# An antibody interface on 6-carboxy-5,6,7,8-tetrahydropterin synthase

The target was the bacterial enzyme 6-carboxy-5,6,7,8-tetrahydropterin synthase. Its site combined strand residues with a histidine-bearing loop and the edge of a helix. The binder was an antibody Fv, numbered here sequentially along each chain.

Target sequence: MPIVKLNCIVTFAASHFLTKYKGKCENLHGHNYKLVITIEDTVKENGMAIDFKDIKQIAEDKVLKIVDHRHLNDIIDNPSAENLAVWVWDKLKNDLPLIKLTVFETEDYYCEYEGK

Starting design: VH: QVQLVQSGGEVKKPGASVKVSCKASGYTFTDGELSWVRQAPGQGLEWMGWITPSSGDTNYEQKFQGRVTMTTDTSTGTAYMELRSLTSDDTAVYYCARMTLEKDDDGKLKQKDVWGQGTTVTVSS VL: DIQLTQSPDSLAVSLGERATINCKSSQSLLFKKFNQYFLAWYQQKPGQPPKLLIYWASNRASGVPDRFSGSGSGTDFTLTISSLQAEDVAVYYCQQSLTLLLTFGGGTKVDIK

Structure prediction before any mutation:
Amino acid sequence: MPIVKLNCIVTFAASHFLTKYKGKCENLHGHNYKLVITIEDTVKENGMAIDFKDIKQIAEDKVLKIVDHRHLNDIIDNPSAENLAVWVWDKLKNDLPLIKLTVFETEDYYCEYEGK
Amino acid sequence: QVQLVQSGGEVKKPGASVKVSCKASGYTFTDGELSWVRQAPGQGLEWMGWITPSSGDTNYEQKFQGRVTMTTDTSTGTAYMELRSLTSDDTAVYYCARMTLEKDDDGKLKQKDVWGQGTTVTVSS
Amino acid sequence: DIQLTQSPDSLAVSLGERATINCKSSQSLLFKKFNQYFLAWYQQKPGQPPKLLIYWASNRASGVPDRFSGSGSGTDFTLTISSLQAEDVAVYYCQQSLTLLLTFGGGTKVDIK
């Protein structure tokens, strides 16, 4: 049976406090995050791997319900893209056959985490 | 001092669009986010969304999703809110607002808000 | 969405007497990192933008007279005007910023009796 990689993209809005220039002002910084959830699964005899809707539902229930429209500093002590990726991995690792998480902090900057 | 100065009032017909400007001064425009809030005559305050000038990231209240576009021009320090497909229910005063946390001389964080003067948009046939 | 319910809708108070306004949230407004409730109070007079009075449930904003105080925790919050002055006639709004989907209470109109 073929082995495929399935990628589910979810987005959420969140903020974090920035230690501003020379500590003078600490502003909330709203941000749109993109999360790419990569899993590995086999195509079964019915011609299907895990349903994309199920992947998305698990991500919504285990991750987005917690972080979407929240201040990340209240959830993750140091909410870098790296620490967010590790946090998301721990939330999903028992529900999905994860092989990689990709967190886009901006369109040009992203972090990949493979569970190590 | 920090100021937000908005564009003048407008009268529009149903189905038209309006674009309200908010010129910021007295601070680094890319620091923090701006909110847009409206208030229909005799009604309460209704938050519409925010924009983060440093990234252009936006988040809109669901009822405005698809009808509103918030943008900035960082070279002029100006934020814009465009509301499309106007109906009479969109008659309101529209405010831009900046809500920040600033350290005082004691190193404690204090909230400071700056609001624009408001822009009256009247939608009538 | 976090819903805020204010009571009463309107209030008439004699000059020099205490005015009390309540705000109830559909969920706790505690921001754990600061150990503060992200609940603010705004005053709005006709033809003017809102003015911040109280942030984090109980902190007075700069320039706000001592007669304004905020209290409460969890989901229940109160704005108190200890001795109502003529210039305090306004509509008062609570507002939460615990989430990025900011919400306001419906407002409480305060008048002189």

Every structure and binding outcome described here was computed, and none was measured.

## Light-chain contacts with the target's strand, loop and helix

The first step changed light L to Q at position 100 in CDR-L3. The leucine packed against target A13, A14, S15, H69 and R70, and shared a backbone hydrogen bond with H69. Predicted affinity was lower. No reliable pose emerged, but a polar amide may have suited this surface less well than leucine.

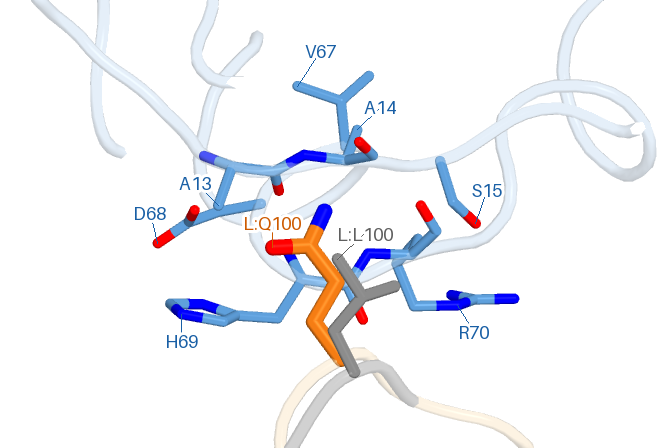
Light L to Q at position 100, overlaid on the earlier pose near target A13 to S15, H69 and R70, with the old side chain gray, the new one orange and target residues blue. In every panel, a dashed line is a polar contact in that particular model; the text goes by what most predictions agree on, which may be fewer bonds.

Two CDR-L1 substitutions followed: light F to L at position 31 and F to W at position 34. Both phenylalanines touched target F17, and light F31 also met H71 and D74. The variant was a poorer predicted binder. Its placement was uncertain, and neither substitution could be blamed alone.

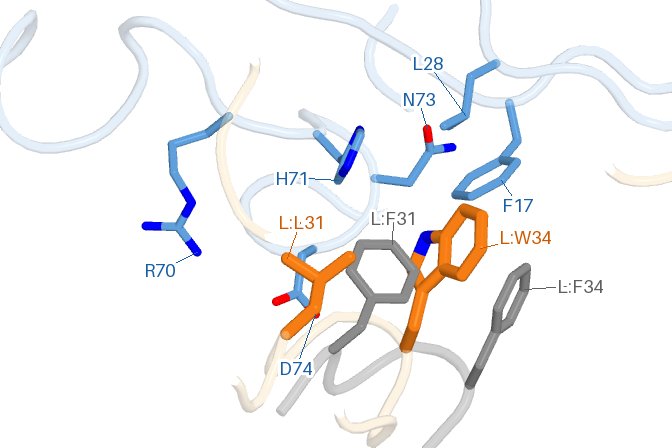
Light F to L at position 31 and F to W at position 34, overlaid on the earlier pose near target F17, H71 and D74.

## Heavy-chain contacts along target G23 to N32

The next step combined heavy T to S at position 58 in CDR-H2 with K to R at position 103 in CDR-H3. The threonine's backbone hydrogen-bonded to target N32, while the lysine rested against G23. Predicted affinity increased, and both substitutions were carried forward. Serine preserved the backbone bond. Arginine hydrogen-bonded to the backbones of target G23 and K24 and formed a salt bridge with E26. Its broad, charged guanidinium group plausibly helped, although its effect was not isolated.

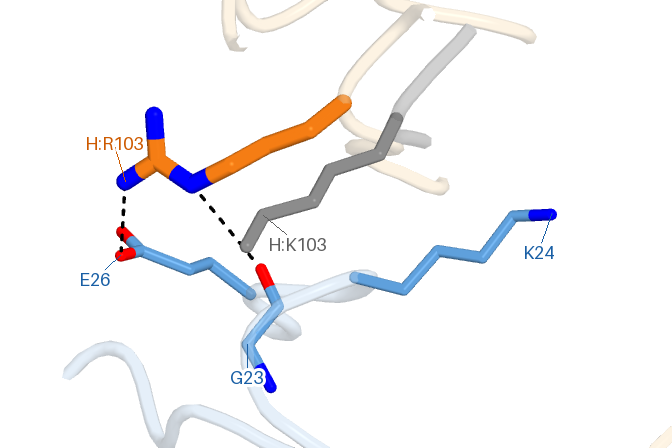
Heavy K to R at position 103, with target G23, K24 and E26.

Heavy D to V at position 31 in CDR-H1 was then paired with T to S at position 52 in CDR-H2. The aspartate lay against target K20, and the threonine packed on H29 and hydrogen-bonded to the G30 backbone. Predicted affinity was far lower, with no dependable pose. Losing either a charge near lysine or a packing methyl group could have contributed.

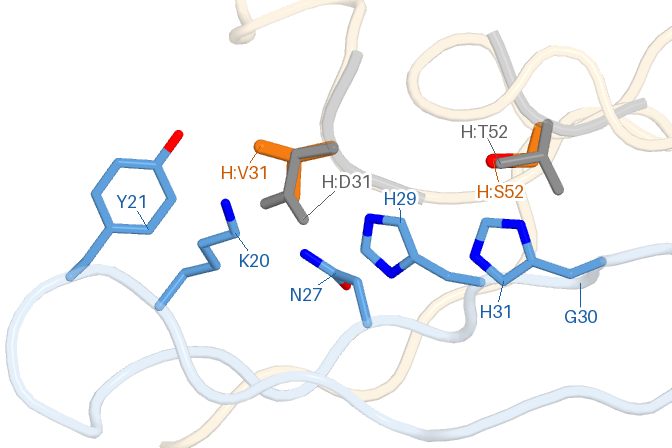
Heavy D to V at position 31 and T to S at position 52, overlaid on the earlier pose near target K20, H29 and G30.

## Around target F17 and N27

In CDR-L1, light F to Y at position 38 added a hydroxyl to a ring that packed on target F17. This was predicted to weaken binding greatly. The complex could not be modelled confidently, so crowding or burial of the hydroxyl remained only a possible explanation.

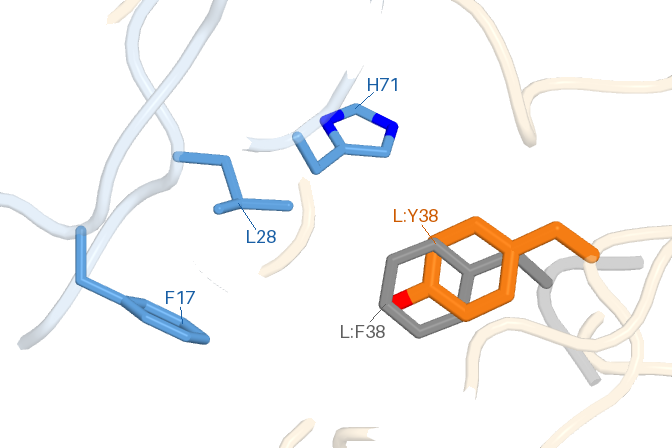
Light F to Y at position 38, with target F17, L28 and H71.

Heavy T to R at position 100 replaced a CDR-H3 residue that only grazed target N27. The predicted effect was negative. No trustworthy pose showed why, though the long, charged side chain may have been hard to accommodate.

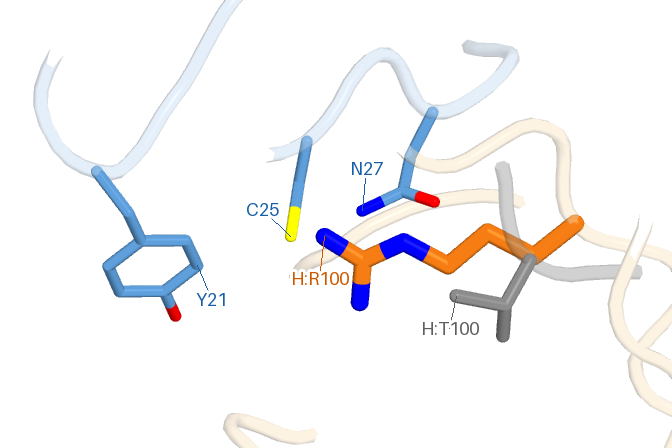
Heavy T to R at position 100, overlaid on the earlier pose near target Y21, C25 and N27.

Another step joined heavy G to S at position 32 with light F to I at position 31. The glycine's backbone bonded to target H29, and the phenylalanine contacted F17, H71 and D74. Predicted affinity decreased, and the binding mode was unresolved. Restricting the glycine's backbone or removing the ring might have been responsible.

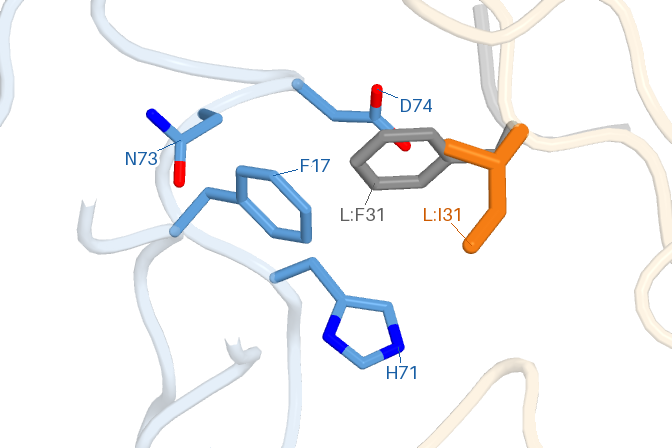
Light F to I at position 31, with target F17, H71, N73 and D74.

Heavy L to N at position 101 came next, alongside light L to F at position 30. The heavy leucine packed on target F17 and paired backbones with E26, whereas the light leucine scarcely reached D74. The variant was a better predicted binder and became the running best. Asparagine gave up the F17 packing but kept the backbone pairing, adding a side-chain hydrogen bond to the E26 backbone and a backbone bond to N27. Light F30 remained peripheral. The contacts suggested that asparagine mattered more, but the pair was never separated.

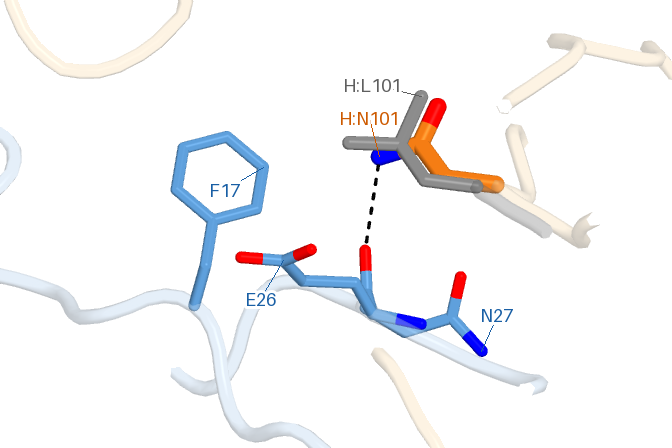
Heavy L to N at position 101, with target F17, E26 and N27.

At the base of CDR-H3, heavy R to K at position 98 altered a residue that brushed target N27. Predicted affinity was essentially unchanged, and arginine stayed. Lysine made no persistent target contact, consistent with a minor interface role for this position.

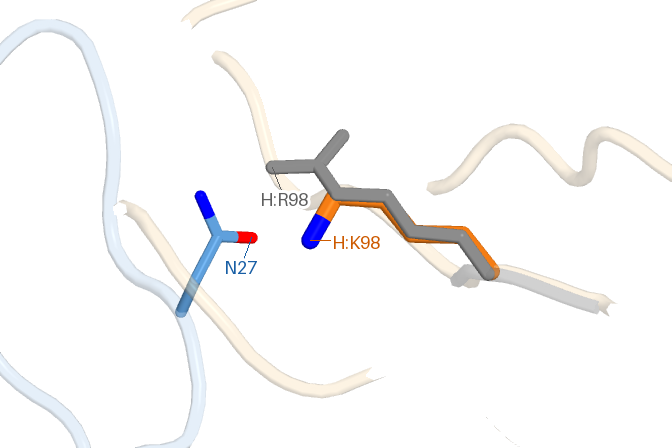
Heavy R to K at position 98, with target N27.

## Around target H71 and L28

Light F to L at position 31 was now tried alone, removing the ring that touched target F17, H71 and D74. Predicted affinity was lower. Leucine still reached H71 and D74 but lost F17, and light F38 lost its packing on H71. The larger, flat ring probably bridged this patch better.

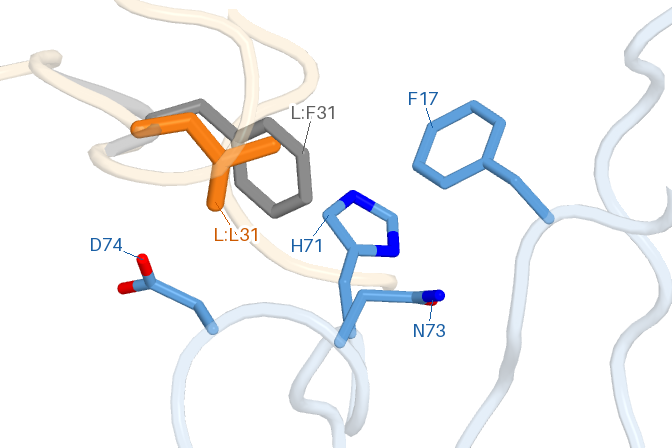
Light F to L at position 31, with target F17, H71, N73 and D74.

Light L to P at position 98 changed a CDR-L3 residue whose backbone hydrogen-bonded to target H71. The result was a much poorer predicted binder. Proline only skimmed S15, L28 and H71, and the bond disappeared, as did heavy D31's bonds to target N27 and H29. Proline lacks an amide hydrogen and constrains the backbone, which may have disturbed both the loop and the wider fit.

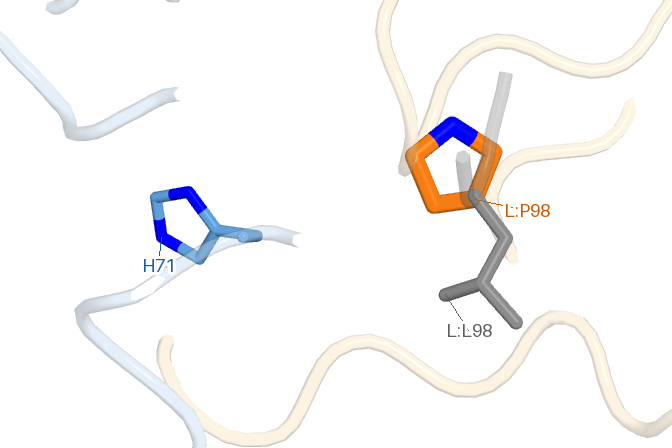
Light L to P at position 98, with target H71.

In CDR-H1, heavy E to M at position 33 replaced a residue that packed on target L28 and hydrogen-bonded to the L28 and G30 backbones. This was predicted to strengthen binding, and methionine joined the running best. It kept the L28 backbone pairing and lost the G30 bond, but packed across L28, H29 and G30. Heavy N59 also gained a bond to target N32. A flexible, nonpolar side chain likely fitted here without the cost of stripping water from a carboxylate.

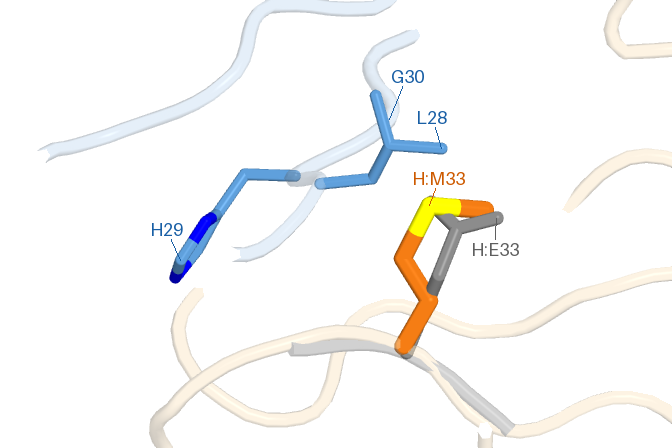
Heavy E to M at position 33, with target L28, H29 and G30.

## CDR-H2 and the CDR-L1 rings

Heavy S to T at position 58 restored the original residue, together with light F to Y at position 31. Serine's backbone bonded to target N32, and phenylalanine packed on F17, H71 and D74. The predicted effect was negative. Both replacements retained those contacts, although heavy N59 lost its bond to N32. The contacts did not settle which substitution mattered.

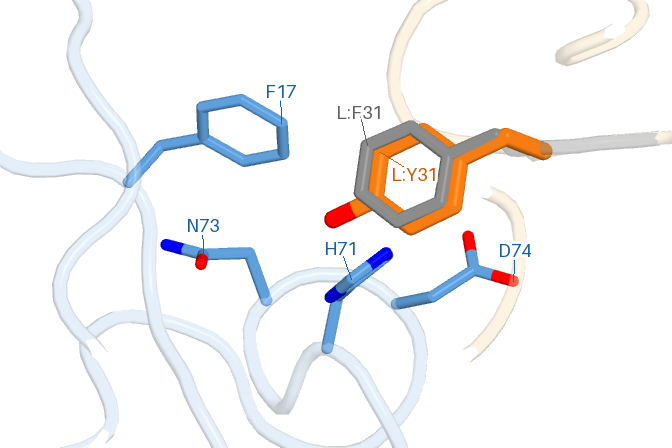
Light F to Y at position 31, with target F17, H71, N73 and D74.

The following step paired heavy D to W at position 57 with heavy L to V at position 109 in CDR-H3. The aspartate hydrogen-bonded to target H31 and the N32 backbone, and the leucine packed on E26. Predicted affinity decreased sharply. Tryptophan spread over G30, H31 and N32 and bonded to N32, but heavy W50 lost its packing and heavy S58 its backbone bond. Valine hardly reached E26. The bulky indole may have displaced its neighbours, though the shortened side chain could also have contributed.

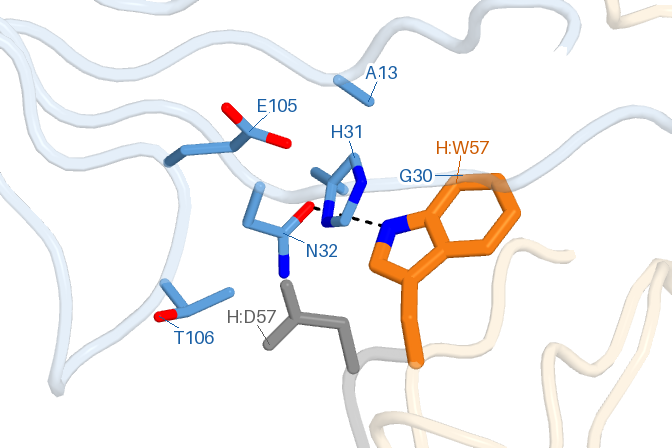
Heavy D to W at position 57, with target G30, H31 and N32.

Heavy S to Y at position 55 enlarged a residue that lightly touched target G30, H31 and T106. The predicted effect was neutral, so serine remained. Tyrosine packed on H31 and T106, but added contact at this edge apparently brought little net benefit.

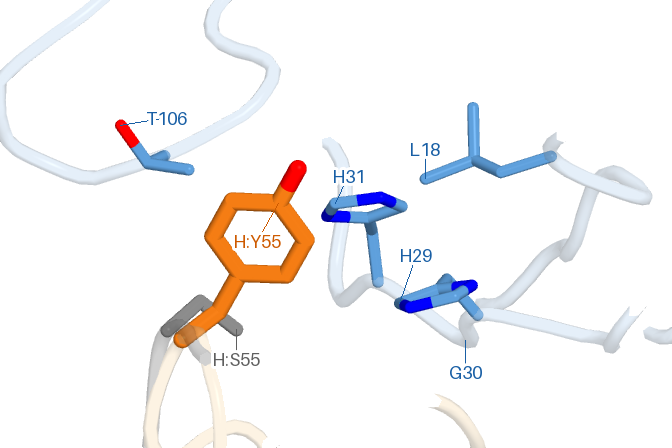
Heavy S to Y at position 55, with target G30, H31 and T106.

Light F to Y at position 31 was also combined with light F to H at position 34. The former ring touched target F17, H71 and D74, and the latter F17 and E26. Predicted affinity was lower. Tyrosine kept the same partners, while histidine traded its packing for a hydrogen bond to E26. That bond may not have repaid the lost nonpolar contact, but tyrosine's share was unknown.

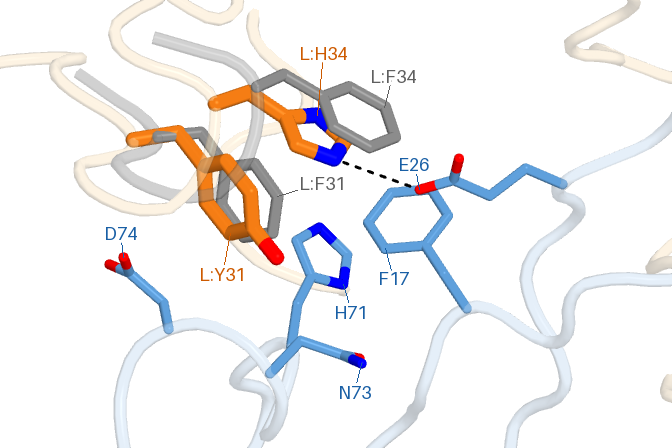
Light F to Y at position 31 and F to H at position 34, with target F17, E26, H71 and D74.

## The complete interface

The best design overall carried heavy M33, S58, N101 and R103, with light F30. It had a confidently modelled interface and was a far better predicted binder than the start.

Final design: VH: QVQLVQSGGEVKKPGASVKVSCKASGYTFTDGMLSWVRQAPGQGLEWMGWITPSSGDSNYEQKFQGRVTMTTDTSTGTAYMELRSLTSDDTAVYYCARMTNERDDDGKLKQKDVWGQGTTVTVSS VL: DIQLTQSPDSLAVSLGERATINCKSSQSLFFKKFNQYFLAWYQQKPGQPPKLLIYWASNRASGVPDRFSGSGSGTDFTLTISSLQAEDVAVYYCQQSLTLLLTFGGGTKVDIK

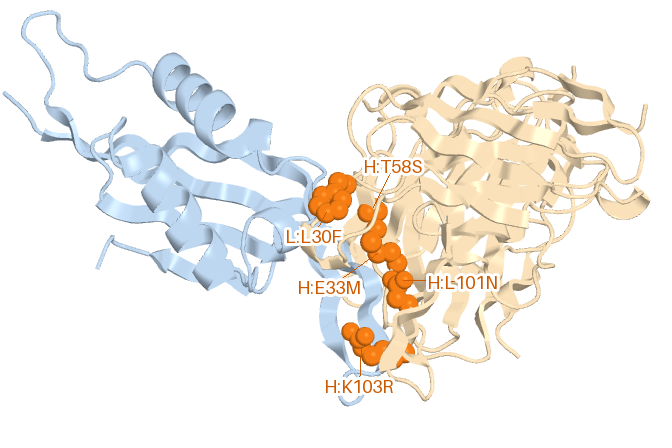
The final complex, with the target pale blue, the binder pale orange and side chains that differ from the start as orange spheres.

Along target G23 to N27, the predictions favored polar partners: heavy R103 reaching backbone groups and the charge of E26, and heavy N101 adding hydrogen bonds, though each arrived with another substitution. Against target L28 to G30, they favored nonpolar methionine at heavy position 33, the only gain traced to a single substitution. Beside target H31 and N32, they favored keeping the compact, hydrogen-bonding heavy D57 next to W50.

Around target F17 and H71, the predictions favored phenylalanine at light positions 31 and 38, and probably 34. They also favored leucine at light position 100, against target A14, S15 and H69. They argued against making these packing residues more polar, shrinking light F31, placing proline at light position 98 or putting arginine at heavy position 100.